A glutamate projects from one helix of an HPt domain-containing protein from Gammaproteobacteria, placing a negative charge beside a patch of alanines and valines, with an arginine two turns farther along. This largely helical surface is the target of a nanobody. Every structure and outcome described here comes from computation, and no binding has been measured.

Target sequence: MMESSEQRIAALFKSYRDDLPVRIHDLESKWEELKRGWNLPCAAEFDIACHNIAGSAPTFDLPEIGEAARVVERDIKALINGEADFNSAKVNEIDVKMHALRNSLKSSLG

Starting nanobody: QVQLQESGGGLVQPGGSLRLSCAASGTAISKLSMGWYRQAPGKERELVASILRSGITTYAESVEGRFTISRDNVKNTLYLQMNSLKPEDTAMYYCRDLLRESWGQGTQVTVSS

In silico complex, binder last:
Amino acid sequence: MMESSEQRIAALFKSYRDDLPVRIHDLESKWEELKRGWNLPCAAEFDIACHNIAGSAPTFDLPEIGEAARVVERDIKALINGEADFNSAKVNEIDVKMHALRNSLKSSLG
Amino acid sequence: QVQLQESGGGLVQPGGSLRLSCAASGTAISKLSMGWYRQAPGKERELVASILRSGITTYAESVEGRFTISRDNVKNTLYLQMNSLKPEDTAMYYCRDLLRESWGQGTQVTVSS
Repeated sequence: MMESSEQRIAALFKSYRDDLPVRIHDLESKWEELKRGWNLPCAAEFDIACHNIAGSAPTFDLPEIGEAARVVERDIKALINGEADFNSAKVNEIDVKMHALRNSLKSSLG
Repeated sequence: QVQLQESGGGLVQPGGSLRLSCAASGTAISKLSMGWYRQAPGKERELVASILRSGITTYAESVEGRFTISRDNVKNTLYLQMNSLKPEDTAMYYCRDLLRESWGQGTQVTVSS
């Protein structure tokens, strides 16, 4: 059976929304690893994951999630670039922003 | 382009309350994801409260239950209501657009008996 263009687009939106909790959980796991020990390979993966959510979520009608991810991405990028130090204040700041991202997911999907 | 001005700080006894204000100009505050930061002498600046454009609020553990971030879109002003103040809340407080780097002069909060 051939799907209409409208049906295909709706399926893409549903697939994106269904995948987001897994993507955000994976992001949270990377953040926990970084808190146990800063390392550039994991930080780069975290940055890429944040960037991808920040860029794609608005296109799938989830601009609030996109903005929350952008707020986190800005901080991790500053750490990677040496523009900020990885210390307890920065860890607490990113924790607050990660909780805001989780809350945005719950508000948008739930 | 957006300009932020903090006010409302002062000297208060432990257990007291203060409300900080952050007047915004140059853009509507409803279009910004905003945060309140504080910096005590000899310490790093720390984020204590945030409000996203969506209205979702999130707090640092050290202030949760005592501080409330809010905004008034008509007055174009961000607020931080601080209750049950403690000496460790003594700091210079700053508001900030979470996606920008600029910092203002801040407003001093001193909690002392």

Residues are numbered sequentially along each chain, without an antibody scheme. The glutamate is the target's Glu67, which meets Ser33 of the nanobody's CDR1 and Arg53 of its CDR2. The rest of CDR2 reaches across to the target helix bearing Val96, Ala100 and Asn103, while CDR3 lies against the target's Val71 and Arg74. The nanobody's framework also takes part, through Tyr37, Glu44 and Leu47. Each design is made from the best design so far and compared with it. Edited residues always belong to the nanobody, and the residues they touch to the target.

The first design puts valine in place of Leu52 in CDR2 and tyrosine in place of Leu99 in CDR3. Leu52 rests against the target's Ala68 and Ala100, while Leu99 touches Arg70 and Val71 and hydrogen-bonds to Arg74 through its backbone. The pair is predicted to weaken binding greatly, and no reliable pose emerges. Valine may fall short of the alanines, or tyrosine may be too bulky, but the effects cannot be separated.

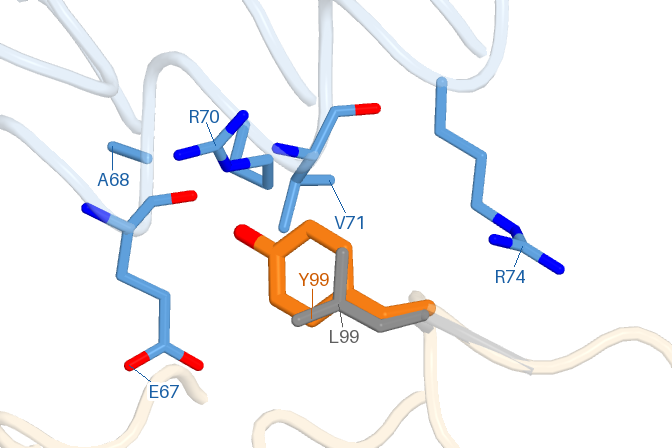
Tyrosine in place of Leu99, laid onto the earlier pose near Arg70, Val71 and Arg74, with the old side chain gray, the new one orange and target residues blue. Dashes in these pictures mark polar contacts in a single prediction; the discussion ignores those that don't recur across predictions.

Arginine in place of Leu32, a CDR1 residue without steady target contact, comes together with alanine in place of Leu98, which lies against the target's Val71. The result is a large predicted loss, with the nanobody's placement left uncertain. Alanine would remove most of a hydrophobic contact, though the new charge in CDR1 could also be responsible.

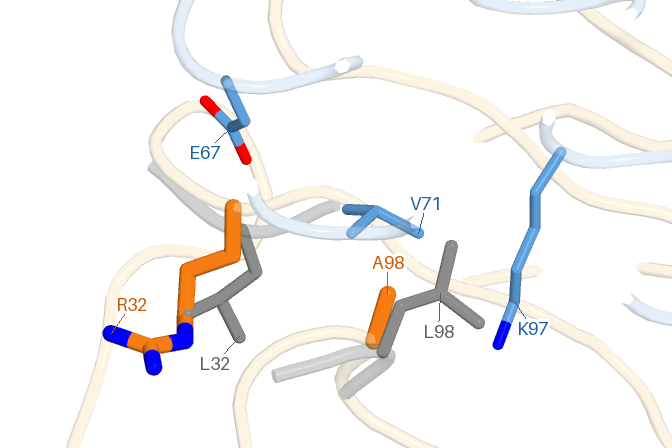
Alanine in place of Leu98 and arginine in place of Leu32, laid onto the earlier pose near the target's Glu67, Val71 and Lys97.

In CDR2, Ile56 leans against the target's Asn103 and Ser104. Asparagine in place of Ile56 is expected to hurt binding. It forms a hydrogen bond to the backbone of the target's Ala100 but gives up the isoleucine's packing. A polar group must shed water to make such a bond, so the exchange probably returns less than it costs.

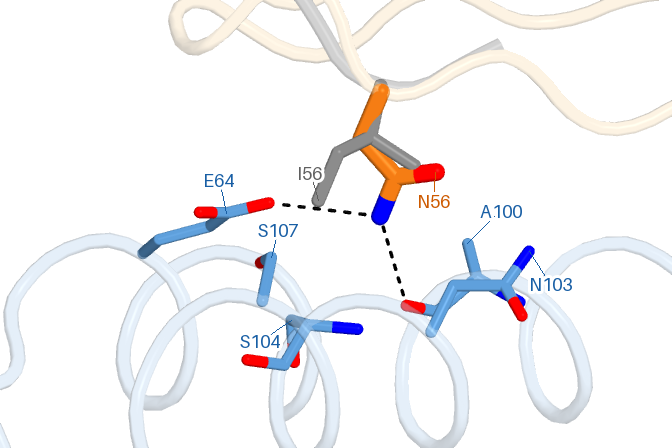
Asparagine in place of Ile56, with the target's Ala100, Asn103 and Ser104.

Another design combines lysine in place of Thr58 with isoleucine in place of Leu98. The threonine, in CDR2, sits against the target's Val96, His99 and Ala100, and the leucine against Val71. These edits are computed to be strongly unfavorable and yield no dependable complex. A long, charged lysine may not fit the threonine's space, although isoleucine's different branching may contribute.

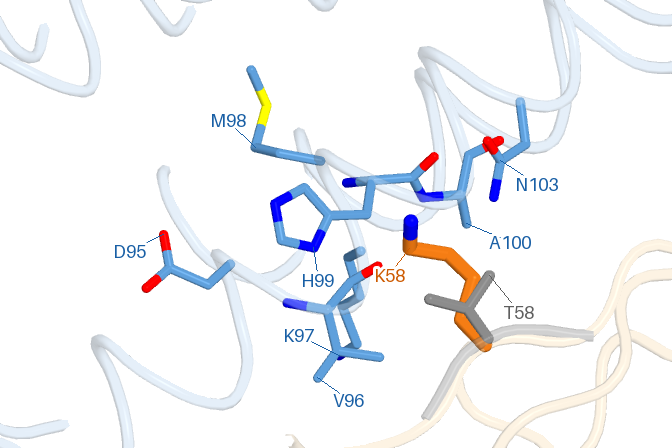
Lysine in place of Thr58, laid onto the earlier pose near the target's Val96, His99 and Ala100.

With tyrosine in place of Arg100, the edit falls on a CDR3 residue that only grazes the target's Arg74. Predicted binding is essentially unchanged. The tyrosine is just as marginal a contact, suggesting that this side chain contributes little. The design is not carried forward.

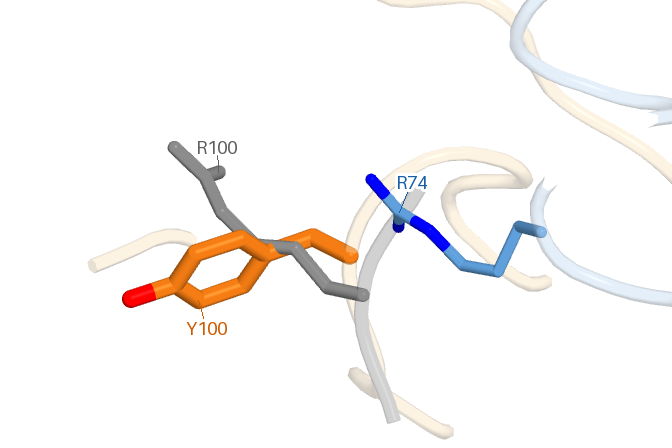
Tyrosine in place of Arg100, near the target's Arg74.

Two CDR3 edits follow, methionine in place of Leu99 and aspartate in place of Glu101. The leucine touches the target's Arg70 and Val71, with a backbone hydrogen bond to Arg74, and the glutamate lies along Arg74 in a salt bridge. Together they are predicted to strengthen binding, and this becomes the best design so far. Met99 keeps the backbone bond and now lies against Val71 and Arg74, while Asp101 preserves the salt bridge. Flexible methionine may cover the arginine's hydrocarbon stem while the shorter acid holds its charged tip, but neither edit can be credited alone.

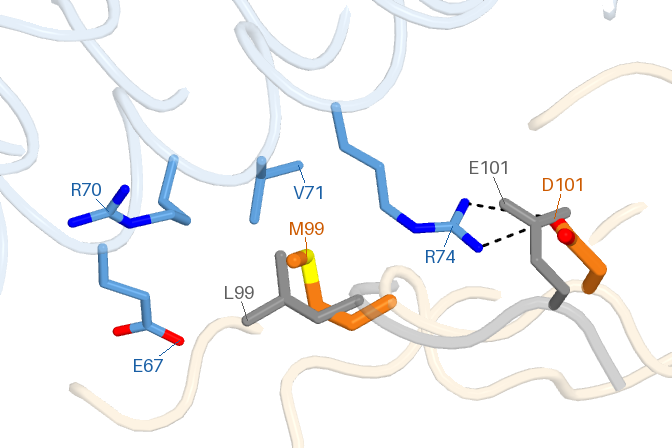
Methionine in place of Leu99 and aspartate in place of Glu101, with the target's Arg70, Val71 and Arg74.

Arginine in place of Leu52 alters the side chain resting on the target's Ala68. A large predicted loss follows, and the nanobody no longer adopts a well-defined pose. Alanine offers no partner for a charge, so a long, cationic side chain is probably hard to bury here, even with glutamates nearby.

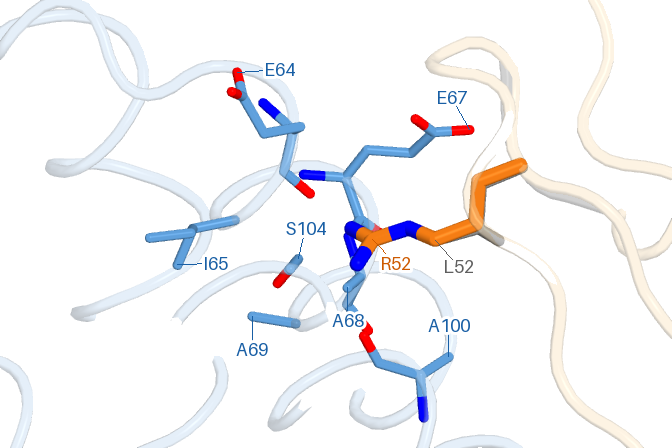
Arginine in place of Leu52, laid onto the earlier pose near the target's Glu67, Ala68 and Ala100.

The nanobody's Arg53 lies against the target's Glu67, forming both a salt bridge and a backbone hydrogen bond. Threonine in place of Arg53 is computed to be favorable and is carried forward. Thr53 retains the backbone bond and the close contact, and exchanges the salt bridge for a side-chain hydrogen bond. Elsewhere, Thr58 loses a hydrogen bond to the target's Asn103. A short hydroxyl-bearing residue may hold the carboxylate at less cost than a long arginine, which gives up much freedom of movement on binding.

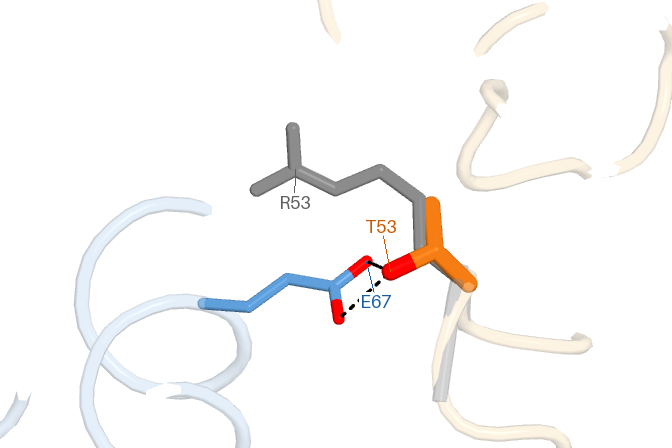
Threonine in place of Arg53, with the target's Glu67.

Glycine in place of Ser33 is paired with methionine in place of Ile56. The serine hydrogen-bonds to the target's Glu67, and the isoleucine touches Asn103. This combination is expected to hurt binding considerably. Gly33 scarcely reaches Glu67, whereas Met56 spreads over Glu64, Ala100, Asn103 and Ser104. The nanobody's Leu52 also gains contact with Glu67, and Ser54 a hydrogen bond to Glu64. Losing the serine hydroxyl may outweigh these additions, or methionine may itself be a poor fit.

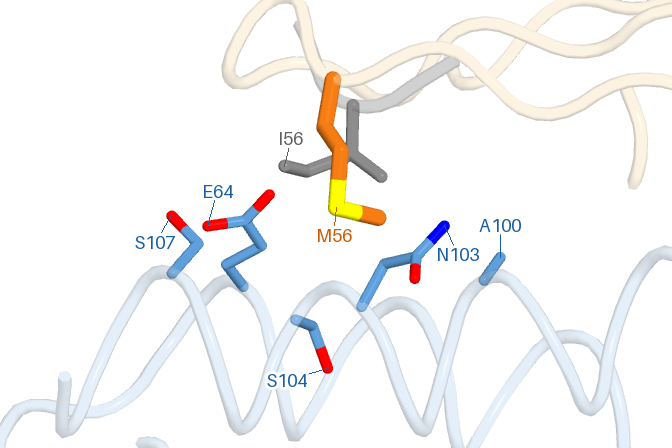
Methionine in place of Ile56, with the target's Glu64, Ala100, Asn103 and Ser104.

At the end of CDR2, Tyr59 just brushes the target's Val96. Leucine in place of Tyr59 makes no appreciable difference to predicted binding and is not retained. It has no steady target contact. Nearby, Leu52 reaches Glu67 and Thr58 regains its bond to Asn103, while Ser54 loses touch with Glu64. The aromatic ring appears dispensable.

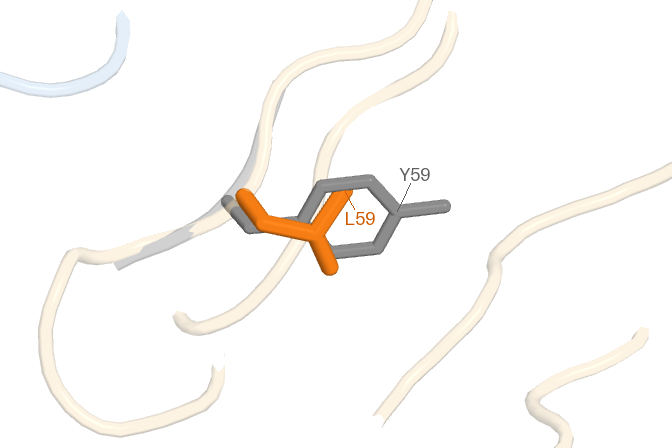
Leucine in place of Tyr59, with no target residue close enough to be drawn.

Arginine in place of Ile56 again changes the residue facing the target's Asn103. The edit is predicted to weaken binding substantially. Arg56 nevertheless touches Glu64, Asn103 and Ser104, with a salt bridge to Glu64 and a hydrogen bond to Ser107. The nanobody's Ser54 also bonds to Glu64, and Leu52 shifts from Ala68 to Glu67. The added contacts do not explain the result, though displacing the leucine from its nonpolar seat may matter. A compact hydrophobe at position 56 seems to suit the loop better.

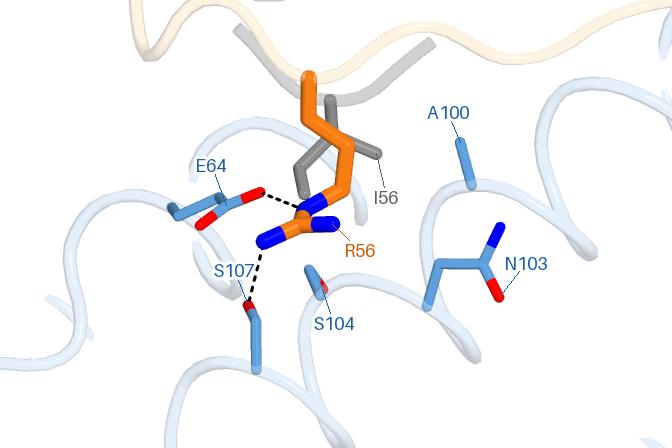
Arginine in place of Ile56, with the target's Glu64, Asn103, Ser104 and Ser107.

The next design has leucine in place of Thr53 and valine in place of Leu98. Thr53 makes two hydrogen bonds to the target's Glu67, while Leu98 now touches Val71 and Lys97 and bonds to Arg74 through its backbone. The predicted loss is large, and no trustworthy arrangement of the complex is found. Leucine cannot replace the threonine's hydroxyl, and valine shortens a hydrophobic side chain, so either could be the cause.

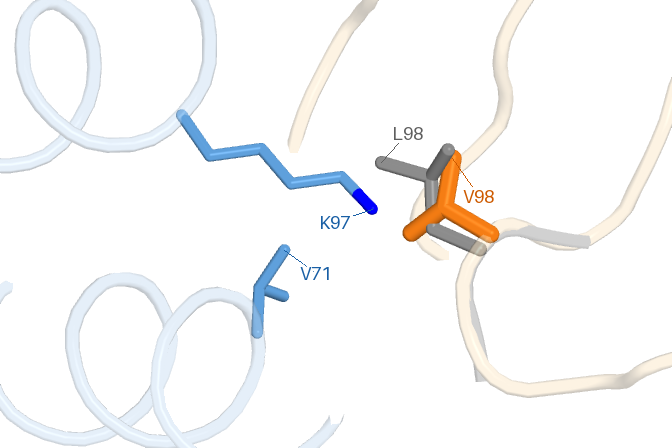
Valine in place of Leu98, laid onto the earlier pose near the target's Val71 and Lys97.

Aspartate in place of Tyr59 brings a charge to the position that skims the target's Val96. The edit is computed to be about neutral and is set aside. Asp59 makes no lasting contact, while Thr58 recovers its bond to Asn103 and Ser54 leaves Glu64. Since a hydrophobe and an acid are both tolerated, position 59 probably lies outside the working interface.

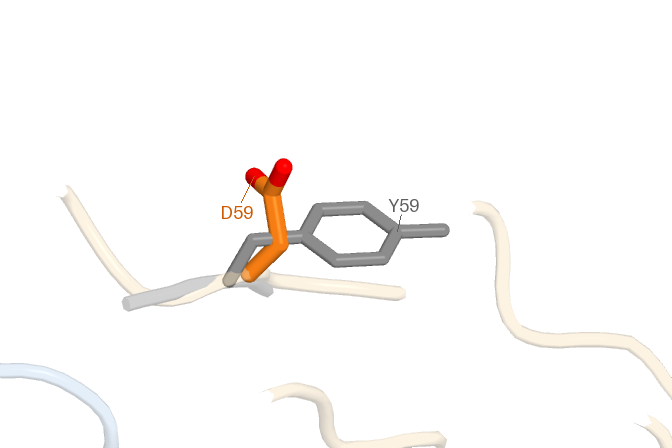
Aspartate in place of Tyr59, with no target residue near enough to appear.

Serine in place of Leu98 is a single edit to the residue touching the target's Val71 and Lys97. It is computed to be unfavorable. The backbone bond to Arg74 survives, but both side-chain contacts disappear. Although the nanobody's Arg96 gains a salt bridge to Glu93 and Leu52 reaches Glu67, these apparently cannot make up for the missing hydrophobic bulk.

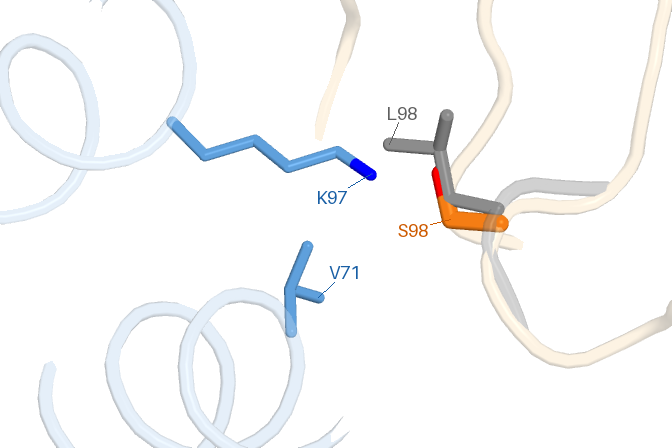
Serine in place of Leu98, with the target's Val71 and Lys97.

Two acids enter CDR2 with aspartate in place of Ser50 and glutamate in place of Leu52. The serine is only lightly in touch with the target's Val96, and the leucine rests on Ala68. Binding is predicted to weaken sharply, leaving no credible pose. Burying carboxylates against nonpolar residues, close to the target's Glu64 and Glu67, is likely to be costly, though each edit's share is unknown.

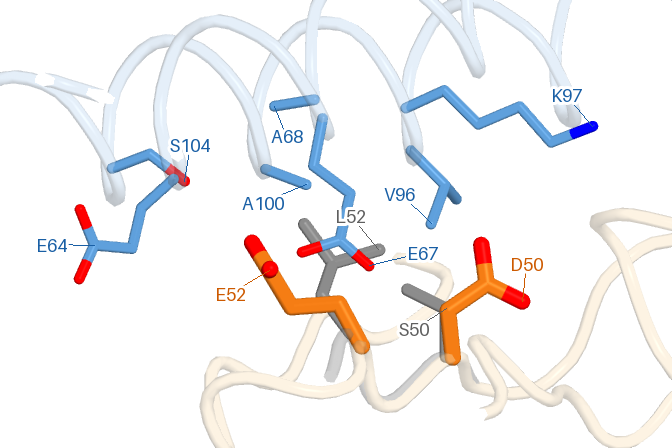
Glutamate in place of Leu52 and aspartate in place of Ser50, laid onto the earlier pose near the target's Glu67, Ala68 and Val96.

Histidine in place of Thr53 changes the residue that holds the target's Glu67 through both backbone and side chain. This brings a large predicted loss. Only the backbone hydrogen bond remains. The rigid ring presumably cannot present a donor where threonine does, nor bend toward the carboxylate as arginine can.

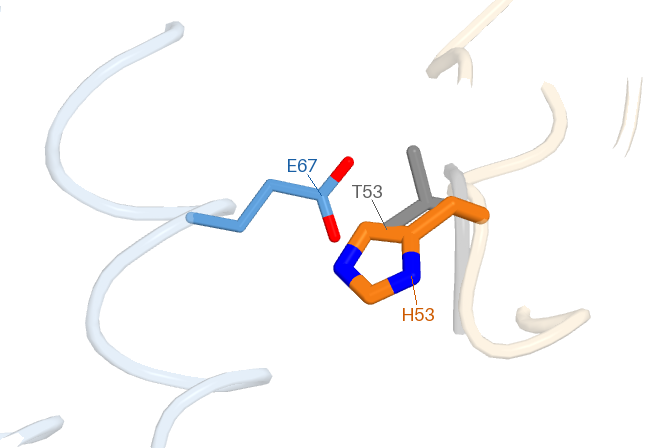
Histidine in place of Thr53, with the target's Glu67.

With methionine in place of Leu98, the contact with the target's Val71 and Lys97 is varied once more. Predicted binding stays about level, and the leucine is kept. Met98 only grazes Val71, Arg74 and Lys97. The nanobody's Leu52 reaches Glu67, and its Arg96 pairs with Glu93 while approaching the like-charged Lys97. Given the serine result, nonpolar bulk may matter here more than close contact with any one residue.

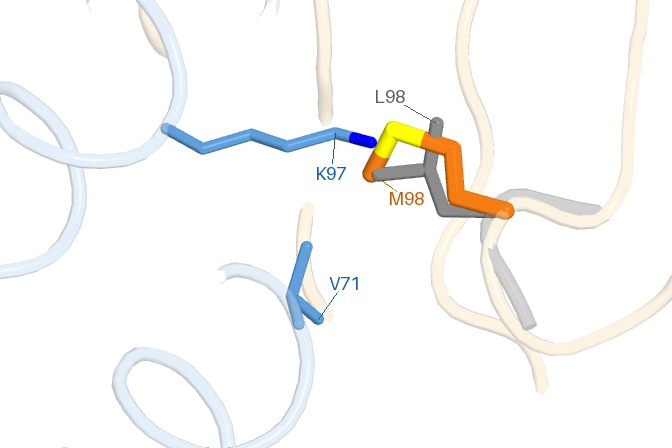
Methionine in place of Leu98, with the target's Val71 and Lys97.

Serine in place of Thr58 removes a methyl group from the residue lying against the target's Val96, His99 and Ala100. The edit is expected to help binding and gives a new best design so far. Ser58 keeps all three contacts and adds a hydrogen bond to the backbone of Val96. Along the loop, Leu52 reaches the target's Glu67, Ile56 reaches Ala100, and the backbone of Thr57 bonds to Asn103. The smaller side chain probably lets CDR2 settle closer to the helix.

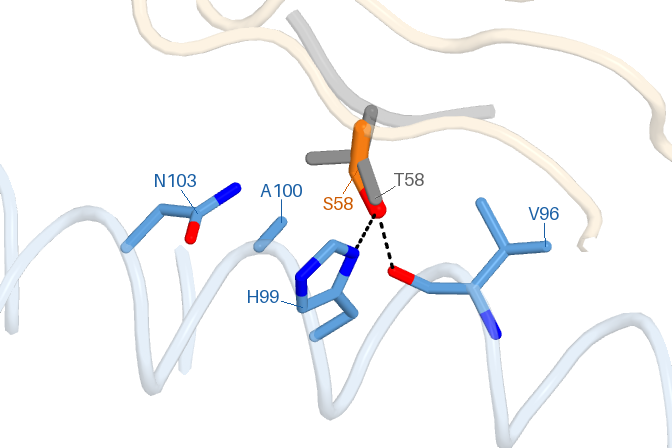
Serine in place of Thr58, with the target's Val96, His99, Ala100 and Asn103.

Tyrosine in place of Ser58 puts an aromatic ring where the serine bonds to the target's Val96 and touches His99 and Ala100. It is computed to be highly unfavorable, and the pose becomes uncertain. The ring probably cannot fit between loop and helix, consistent with a preference for small residues here.

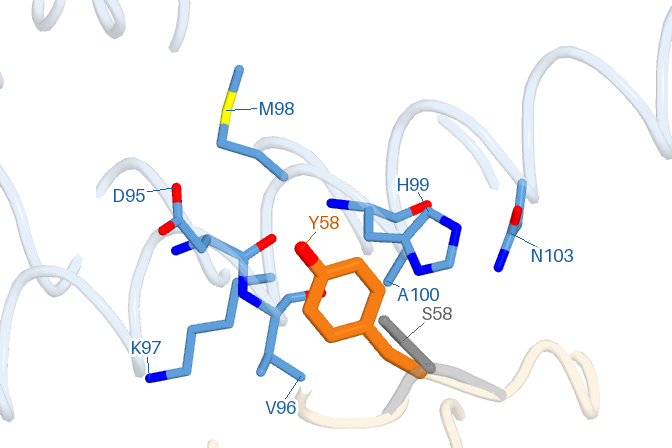
Tyrosine in place of Ser58, laid onto the earlier pose near the target's Val96, His99 and Ala100.

The best design overall carries Thr53, Ser58, Met99 and Asp101. It shows a large predicted gain over the starting nanobody, and its interface is modelled with confidence.

Final nanobody: QVQLQESGGGLVQPGGSLRLSCAASGTAISKLSMGWYRQAPGKERELVASILTSGITSYAESVEGRFTISRDNVKNTLYLQMNSLKPEDTAMYYCRDLMRDSWGQGTQVTVSS

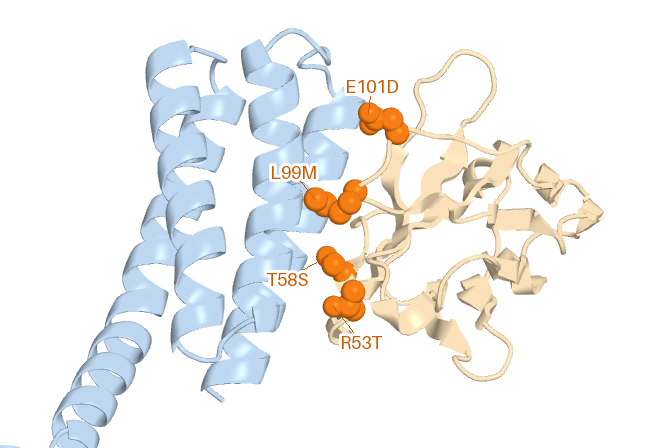
The final complex, with the target pale blue, the nanobody pale orange and the side chains that differ from the start as orange spheres.

Against this target, the predictions favor a closely fitting CDR2. Threonine at nanobody position 53 holds the target's Glu67, accompanied by Ser33, and serine at 58 fits against Val96, His99 and Ala100. Between them, the preferred residues are hydrophobic, with leucine at 52 over the target's Ala68 and isoleucine at 56 beside Asn103. In CDR3, position 98 calls for a sizeable nonpolar side chain near the target's Val71, either leucine or methionine, and Met99 and Asp101 are favored as a pair around Arg74. The framework's Tyr37, Glu44 and Leu47 meet the target from Ala89 to Lys97 but remain untested, while nanobody positions 59 and 100 appear tolerant.

The predictions argue against charge at nanobody position 52, histidine at 53, asparagine or arginine at 56, a bulky residue at 58 and a small polar one at 98. An extra salt bridge or hydrogen bond does not by itself bring a predicted gain, and this surface appears to favor side chains that make their polar contacts while preserving the hydrophobic fit around them.